The starting design is an 86-residue minibinder that sets two helices against a loop-rich surface of glutamyl-Q tRNA(Asp) synthetase from Neisseria meningitidis serogroup B. All structures and binding outcomes here are computational estimates, and none has been measured.

Target sequence: MYTGRFAPSPTGLLHIGSLLTAVASYADARAHGGKWLIRMEDLDPPREMPGAASHILHTLEAFGFEWDGEVAYQSRRYALYEETLCRLKTAGLVYPCHCSRKDWQAGARRGADGFVYNGRCRHPGQRPALQGKQPAWRIRVPDRIIGFSDGIVGGYAQNLARDIGDFVLLRADGYWAYQLAVVADDAEQGVTHIVRGQDLLVSTPRQIYLQQCLDVPTPQYAHLPLLTNAQGQKWSKQTLAPALDLNRREQLLRQVFRYLKLPEAPETDRPAELLDWAVAHWDMDKVPKHAVTAP

Starting design: SEEEQFALVVRQNTSLMAANGISQEEIDKWMKMRFKDFVEEDDLDEELEKILDLLLEFVRAVAKDPNSQRAKELEQEFVEKLKAHQ

Folding the sequences together gives this model.
């Protein structure tokens, strides 16, 4: 059964970029007669905006969205992430890292998503003295290509060793890394289809590798174009994107529909009817592959 | 401008937090963190600390009454000072 989800982080309020993701993921799920889940990705408490999680849900309701089942909160799922890391430890795939970010990044080369970790802590005898309360935990990545066919972008691949390096699953400050949590949750919740922003395309081969290591299914992926202003800056940046104006719900939905290349909906003042229109006319093949300028 | 967009987001977030009963202490702490993210500095110099003080005055005015003339004046002053720093 098609199971999709919308997984916002409550580090701010929903904006036009997050509305685009919510509409597209909702429409794709409902067009397939599937479920659409909500997961609150509240993994980074210091950066979370107080009250944002509740406001996000209120905003989704005001725009006419209906989701299936209970809202999942990553802050209440740490036992799952601990179990997942433990499985990777038992398989010999992870190691403690004692390196400070500043020290190891000095002289490091850049890859597809920032600096590539040099692998020093792969070797127990090379680990520096533990500087903090606890180590980070990194996963050993293979020197091989991991690729997939994205429903919007098409073919995408990385060599994990060359392009990414051994990445963090549990941070030294004790917070779980996005890469581990998202894979564990999507598997446990039976998510089959992931429709999300292209800012996460670069993370996808890491997530596929984790799915392979955990012997869990790999979802189908589709990565939506980012919205940019006239200067090419992303509208989705938390510090710069205005919150959705709930007095302009119909106008904002129609604006999102134009970005997604949906046909113009008939006149209505009911957001739920606009969402039904999006479902009825949803066509992933028409979604633009590259960034869309939003005035 | 980016400074104007940041101020708009600050106004919106402050209004929401205040309406939901979030303490001024928590609002100020969160806004300080967001300001550091915007200027991309963990350690603020003397000039940025003065701009932060102005931001927090703006935040406090918005929390009290988001549509007050005082909030509007502080927003404009904050944006002008932040633009001049860039």
């Amino acid at each position: 059964m098609y199971t999709g989800r919308f997984a916002p982080s409550p580090t701010g309020l929903l904006h036009i970029g997050s509305l685009l993701t919510a509409v597209a993921s909702y429409a794709d799920a409902r067009a397939h007669g599937g479920k659409w889940l909500i997961r609150m990705e509240d993994l980074d408490p210091p950066r979370e905006m107080p009250g944002a999680a509740s406001h996000i849900l209120h905003t989704l309701e005001a725009f006419g969205f209906e989701w299936d089942g209970e809202v999942a909160y990553q802050s209440r799922r740490y036992a799952l992430y601990e179990e997942t890391l433990c499985r990777l430890k038992t398989a010999g795939l992870v190691y403690p890292c004692h390196c400070s970010r500043k020290d190891w990044q000095a002289g490091a080369r850049r890859g597809a998503d920032g600096f590539v970790y040099n692998g020093r802590c792969r070797h127990p005898g090379q680990r520096p003295a533990l500087q903090g309360k606890q180590p980070a935990w990194r996963i050993r990545v293979p020197d091989r290509i991991i690729g997939f066919s994205d429903g919007i972008v098409g073919g995408y691949a990385q060599n994990l060793a060359r392009d990414i390096g051994d990445f963090v699953l549990l941070r030294a400050d004790g917070y779980w890394a996005y890469q581990l949590a998202v894979v564990a949750d999507d598997a446990e919740q039976g998510v089959t289809h992931i429709v999300r922003g292209q800012d996460l395309l670069v993370s996808t081969p890491r997530q596929i590798y984790l799915q392979q290591c955990l012997d869990v299914p790999t979802p189908q992926y589709a990565h939506l174009p980012l919205l940019t202003n006239a200067q090419g800056q992303k509208w989705s940046k938390q510090t710069l994107a205005p919150a959705l104006d709930l007095n302009r719900r119909e106008q904002l939905l129609r604006q999102v529909f134009r970005y997604l290349k949906l046909p113009e909906a008939p006149e209505t003042d009911r957001p739920a009817e606009l969402l039904d229109w999006a479902v009825a006319h949803w066509d992933m093949d028409k979604v633009p592959k590259h960034a869309v300028t939003a005035p | 401008s980016e400074e104007e967009q940041f101020a708009l987001v600050v106004r919106q977030n402050t209004s929401l937090m205040a309406a939901n009963g979030i303490s001024q202490e928590e609002i100020d702490k969160w806004m300080k963190m967001r300001f550091k993210d915007f200027v991309e500095e963990d350690d603020l110099d003397e000039e940025l600390e003065k701009i932060l003080d102005l931001l927090l005055e703006f935040v406090r005015a918005v929390a009290k009454d988001p549509n007050s003339q005082r909030a509007k004046e502080l927003e404009q002053e904050f944006v002008e000072k932040l633009k001049a720093h860039q």

On binder helix 1, Glu2, Phe6, Leu8, Val9 and Gln12 follow the target loop from Thr239 to Ala243. Further along, binder Asn13, Leu16, Met17 and the loop residue Ile22 gather around target Met49 and Pro50. From helix 2, Trp30 lies across target Glu48 to Pro50, Met33 and Asp37 meet target Arg47, and Phe38 rests on target Leu240.

The first variant combines Q5M, Q12Y and N13E, and predicted affinity is about unchanged. Binder Met5 settles on target Pro242, where Gln5 only grazed the surface. Tyr12 gives up a hydrogen bond to the backbone of target Ala243 but reaches Leu13, and Glu13 lies against target Met49 as Asn13 did. Binder Leu8, Val9 and Leu16 lose packing, so gains and losses may cancel. The starting design remains the working design.

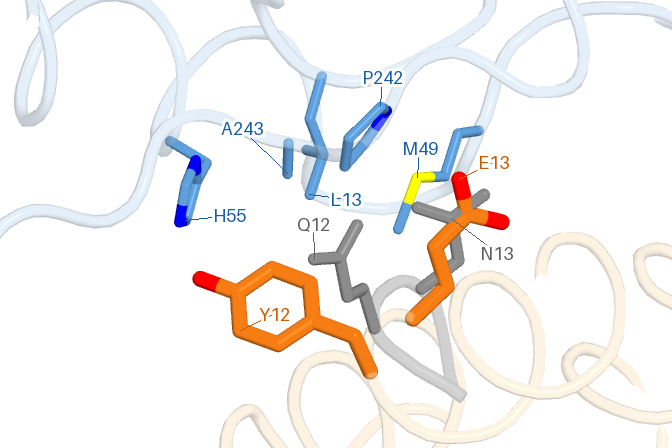
Q12Y and N13E, with old side chains in gray, new ones in orange, and target Leu13, Met49, His55, Pro242 and Ala243 in blue. In every panel, a dashed line is a polar contact in that particular model; the discussion ignores those that don't recur across predictions.

With Q12S, the design is predicted to bind about as well as before. The short serine makes no lasting contact, losing both the packing and the hydrogen bond at target Ala243, while binder Asp43 gains a salt bridge to target Lys102. Either the Gln12 contacts are worth little or the new pair compensates. The mutation is not kept.

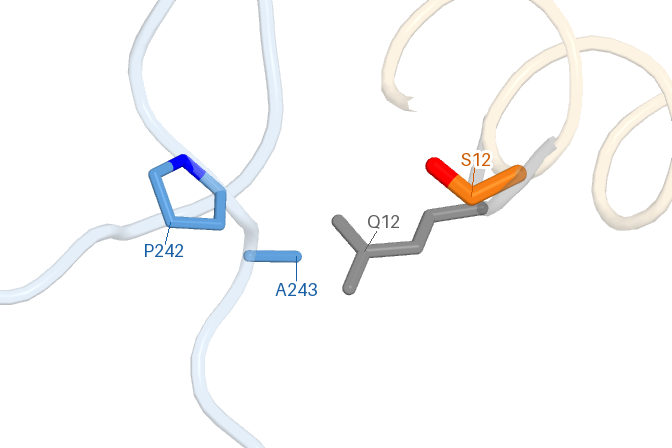
Q12S beside target Pro242 and Ala243.

Q5N is predicted to diminish binding. Binder Gln5 brushes target Trp235, Thr239 and Leu240, and the shorter asparagine is just as loosely placed near Trp235, Leu240 and Pro242. These contacts do not explain the decline, and the working design keeps Gln5.

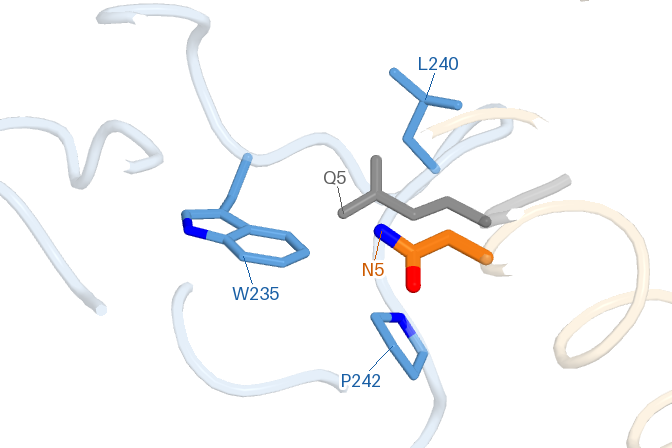
Q5N with target Trp235, Leu240 and Pro242.

The Q12R variant is less likely to bind, by the model. Arginine only skims target Pro242 and Ala243, without the glutamine's hydrogen bond. Binder Leu8 also leaves Pro242, and binder Arg34 loses its hydrogen bond to the backbone of target Thr11. Since serine gives up the Ala243 bond at no net cost, the trouble may lie in accommodating a long, charged side chain, or in these wider losses. Gln12 stays.

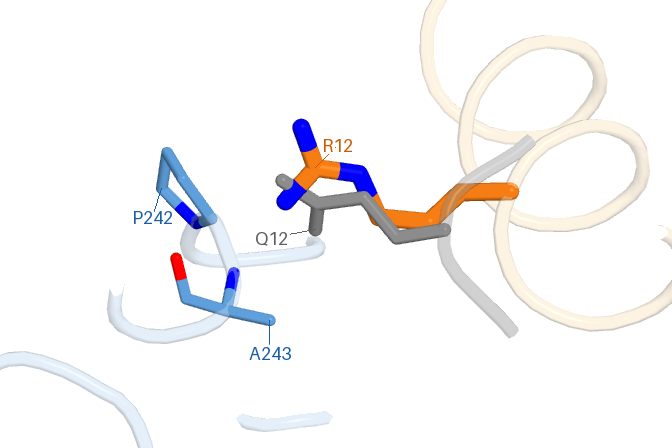
Q12R next to target Pro242 and Ala243.

When F6N, Q12L and M33Q are made together, predicted affinity decreases. Asn6 hardly reaches target Thr239, on which the phenyl ring rested, and Leu12 finds no stable partner, though Gln33 touches target Pro46 as well as Arg47. The binder shifts, bringing its Trp30 against target Arg47 while its Leu8, Leu16 and Phe38 come off target Pro242, Met49 and Leu240, respectively. Lost hydrophobic packing is a plausible cause, but no single mutation can be blamed, and all are dropped.

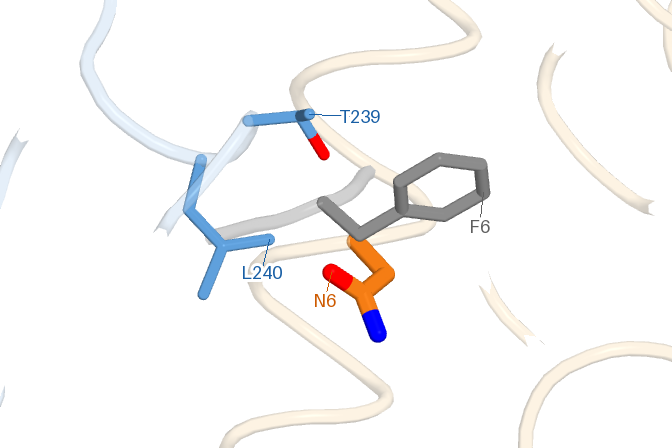
F6N with target Thr239 and Leu240.

A variant carrying E2D, M17F and D37M is predicted to bind worse. Asp2 still touches target Leu240 but lacks the hydrogen bond to Gln233, and Phe17 covers target Met49 and Pro50 much as methionine did. Met37 exchanges the salt bridge with target Arg47 for contact with Gln238 and Thr239. Binder Gln5 and Arg34 gain hydrogen bonds to the target backbone, while Leu8 and Leu16 lose packing. Removing the charge partner of Arg47 may matter, although this variant does not isolate it. None is kept.

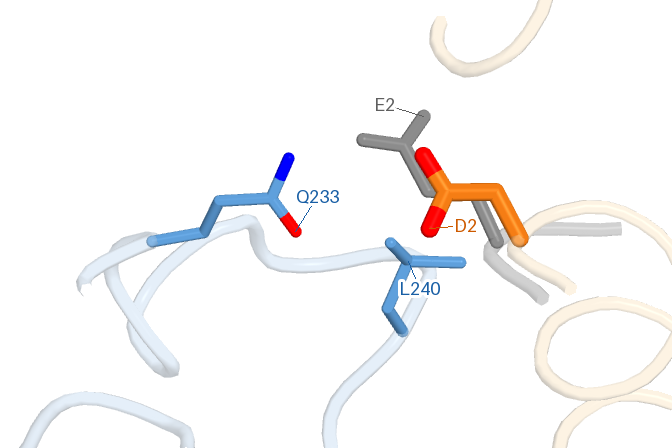
E2D with target Gln233 and Leu240.

W30A makes the design far less likely to bind, by the model. Binder Trp30 hydrogen-bonds to the backbone of target Glu48 and spreads over Glu48, Met49 and Pro50. With alanine there, the binder cannot be placed reliably. A methyl group offers neither the broad face nor the donor of an indole, which suggests that this position anchors helix 2. The variant is discarded.

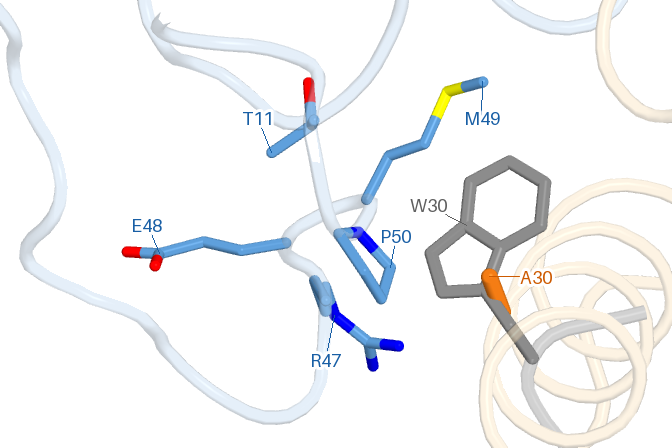
W30A with target Thr11, Arg47, Glu48, Met49 and Pro50.

Together, E2V, M17Y and M33Y are predicted to diminish binding sharply. The original residues touch separate parts of the target: Glu2 at Gln233 and Leu240, Met17 at Met49 and Pro50, and Met33 at Arg47. The variant has no trustworthy bound arrangement, so its contacts are unknown. Rigid rings may fit poorly where flexible methionines sat, but the effects cannot be separated. The working design is unchanged.

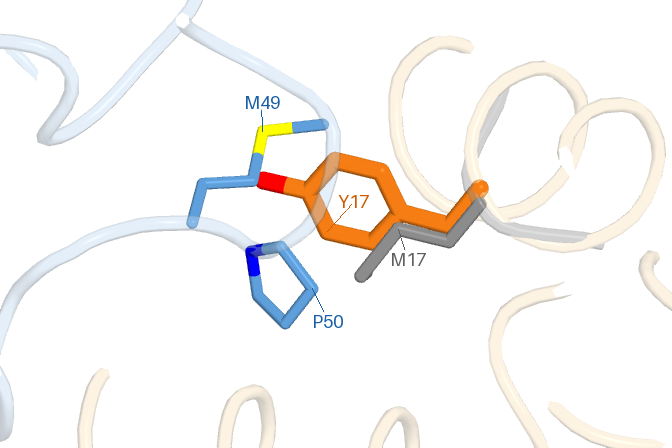
M17Y near target Met49 and Pro50, with the variant laid onto the earlier design's pose.

With V9Y, predicted affinity decreases steeply. Binder Val9 sits against target Leu240, whereas the tyrosine variant's position on the target is too uncertain to interpret. No contacts are available to explain the drop, and Val9 stays.

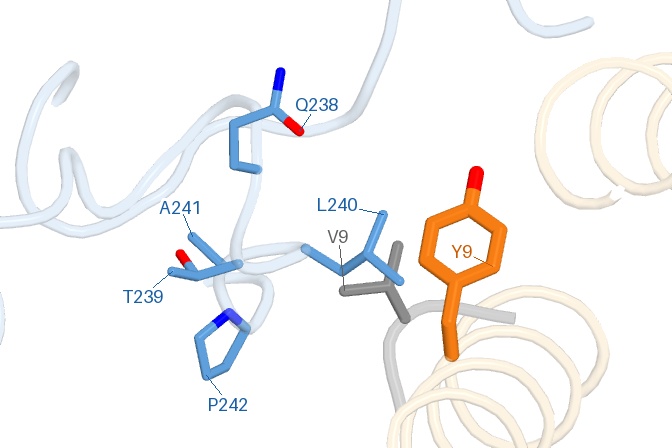
V9Y beside the target loop from Gln238 to Pro242.

V9W leaves predicted binding about level. Tryptophan keeps the contact with target Leu240, although binder Leu8 and Leu16 slip off target Pro242 and Met49. Because this larger ring is tolerated, bulk alone cannot account for the tyrosine result. A poorly placed hydroxyl is one untested possibility. The working design retains valine.

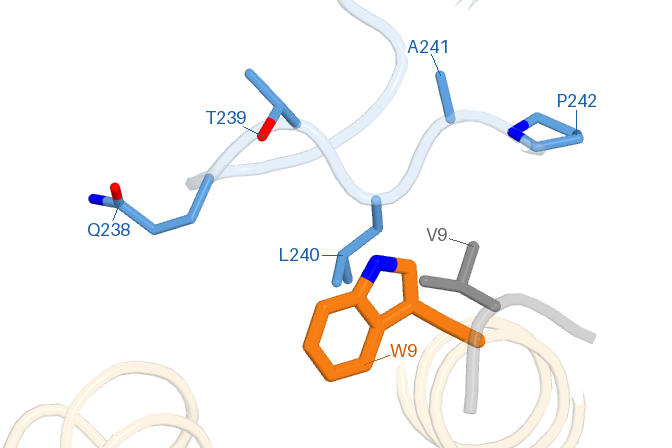
V9W beside the target loop from Gln238 to Pro242.

D42E is predicted to boost binding. Asp42, in a binder loop after helix 2, has no persistent target contact, while the longer glutamate just reaches target Arg101. Binder Phe38 also gains contact with target Thr239. The extra methylene may bring the negative charge closer to the target's arginines, though so faint a contact is thin evidence. D42E enters the working design.

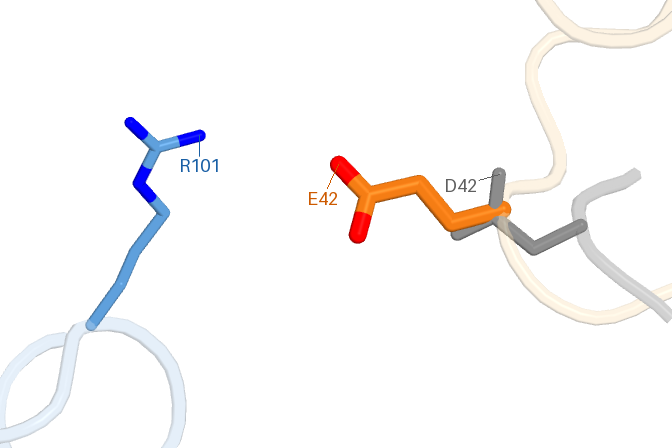
D42E with target Arg101.

On that background, the M33V variant is predicted to bind better. Both methionine and valine lean on target Arg47, so the contacts show no clear cause. A compact, branched side chain may supply similar packing with less flexibility to lose on binding. The working design now carries M33V and D42E.

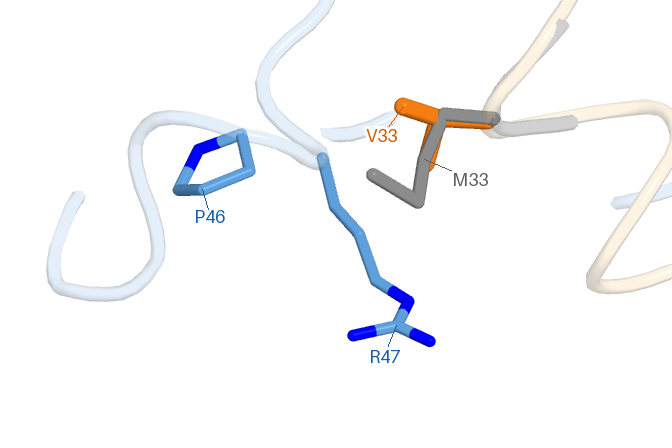
M33V with target Pro46 and Arg47.

Adding Q5L, L16F and W30Y makes the design more likely to bind, by the model. Leu5 offers a nonpolar side chain to target Leu240, which Gln5 also contacts in the working design. Phe16 keeps target Leu13, Met49 and His55 and extends to Gly51. Trp30, by now hydrogen-bonded to the backbone of target Arg47 and Glu48, gives way to a tyrosine that bonds to the backbone of Thr11 and lies over Arg47, Glu48 and Met49, leaving Pro50.

Elsewhere, binder Glu40 gains a salt bridge to target Lys237, and binder Glu42 loses one it had formed with target Arg47. Fuller packing and a ring that still donates a hydrogen bond may both help, but the credit belongs to the set. All three mutations join the working design.

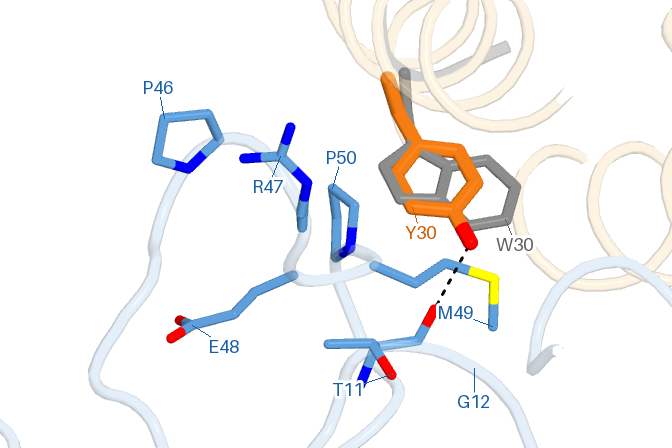
W30Y with target Thr11, Gly12 and the stretch from Pro46 to Pro50.

R34Q has little effect on predicted affinity. In the working design, binder Arg34 rests on target Thr239 but lies close to the similarly charged Arg47. Glutamine removes that charge and only grazes both residues, so relief from repulsion may offset the lost packing. Arg34 is retained.

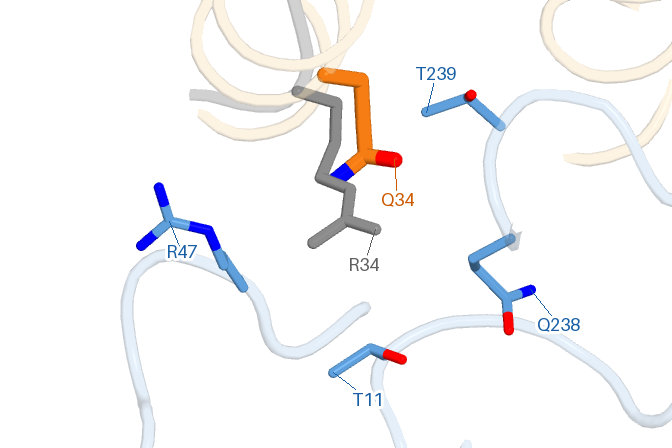
R34Q with target Thr11, Arg47, Gln238 and Thr239.

The A7G variant is about as likely to bind as the working design, by the model. Neither alanine nor glycine at this helix 1 position holds a target contact. The salt bridge from binder Glu40 to target Lys237 disappears, which suggests that it contributes little. The mutation is not carried forward.

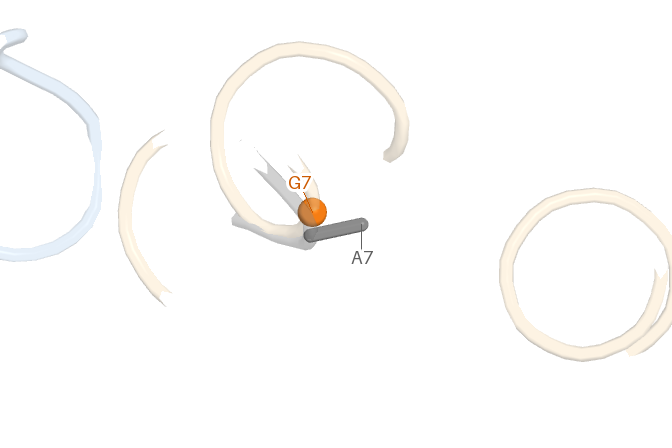
A7G, with no target residue close enough to be drawn.

The best design overall carries Q5L, L16F, W30Y, M33V and D42E. It is predicted to bind far better than the starting design, and its interface is modelled with confidence.

Final design: SEEELFALVVRQNTSFMAANGISQEEIDKYMKVRFKDFVEEEDLDEELEKILDLLLEFVRAVAKDPNSQRAKELEQEFVEKLKAHQ

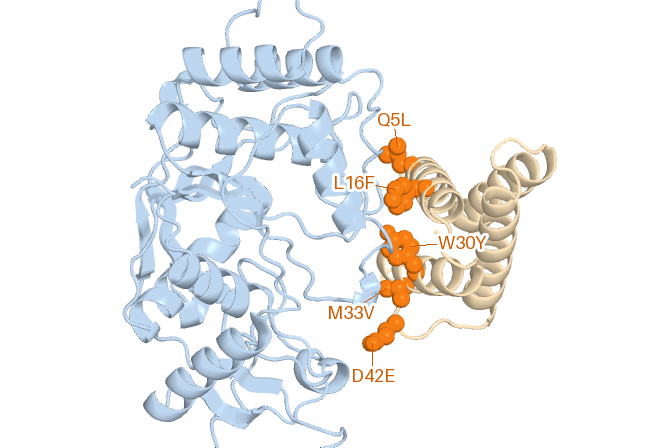
The whole final complex, with the target in pale blue, the binder in pale orange and the side chains that differ from the start as orange spheres.

Against this target, the predictions favor a binder that covers two patches with mostly nonpolar side chains. At target Arg47 to Pro50, they favor an aromatic hydrogen-bond donor at binder position 30, either tryptophan or tyrosine, supported by leucine or phenylalanine at 16, methionine at 17 and valine at 33. Binder Asp37 supplies the charge partner for target Arg47, though its value is never tested alone. At target Thr239 to Ala243, the favored design presents hydrophobic Leu5, Phe6, Leu8, Val9 and Phe38. In the binder loop, glutamate is preferred to aspartate at 42.

The predictions tolerate glycine at binder position 7, tryptophan at 9, serine at 12 and glutamine at 34, without gain. They argue most strongly against alanine at 30 and tyrosine at 9, and also against arginine at 12 and asparagine at 5. Valine at 2 with tyrosines at 17 and 33 is strongly disfavored as a set, and the combinations that remove Phe6 or Asp37 are also predicted to bind worse.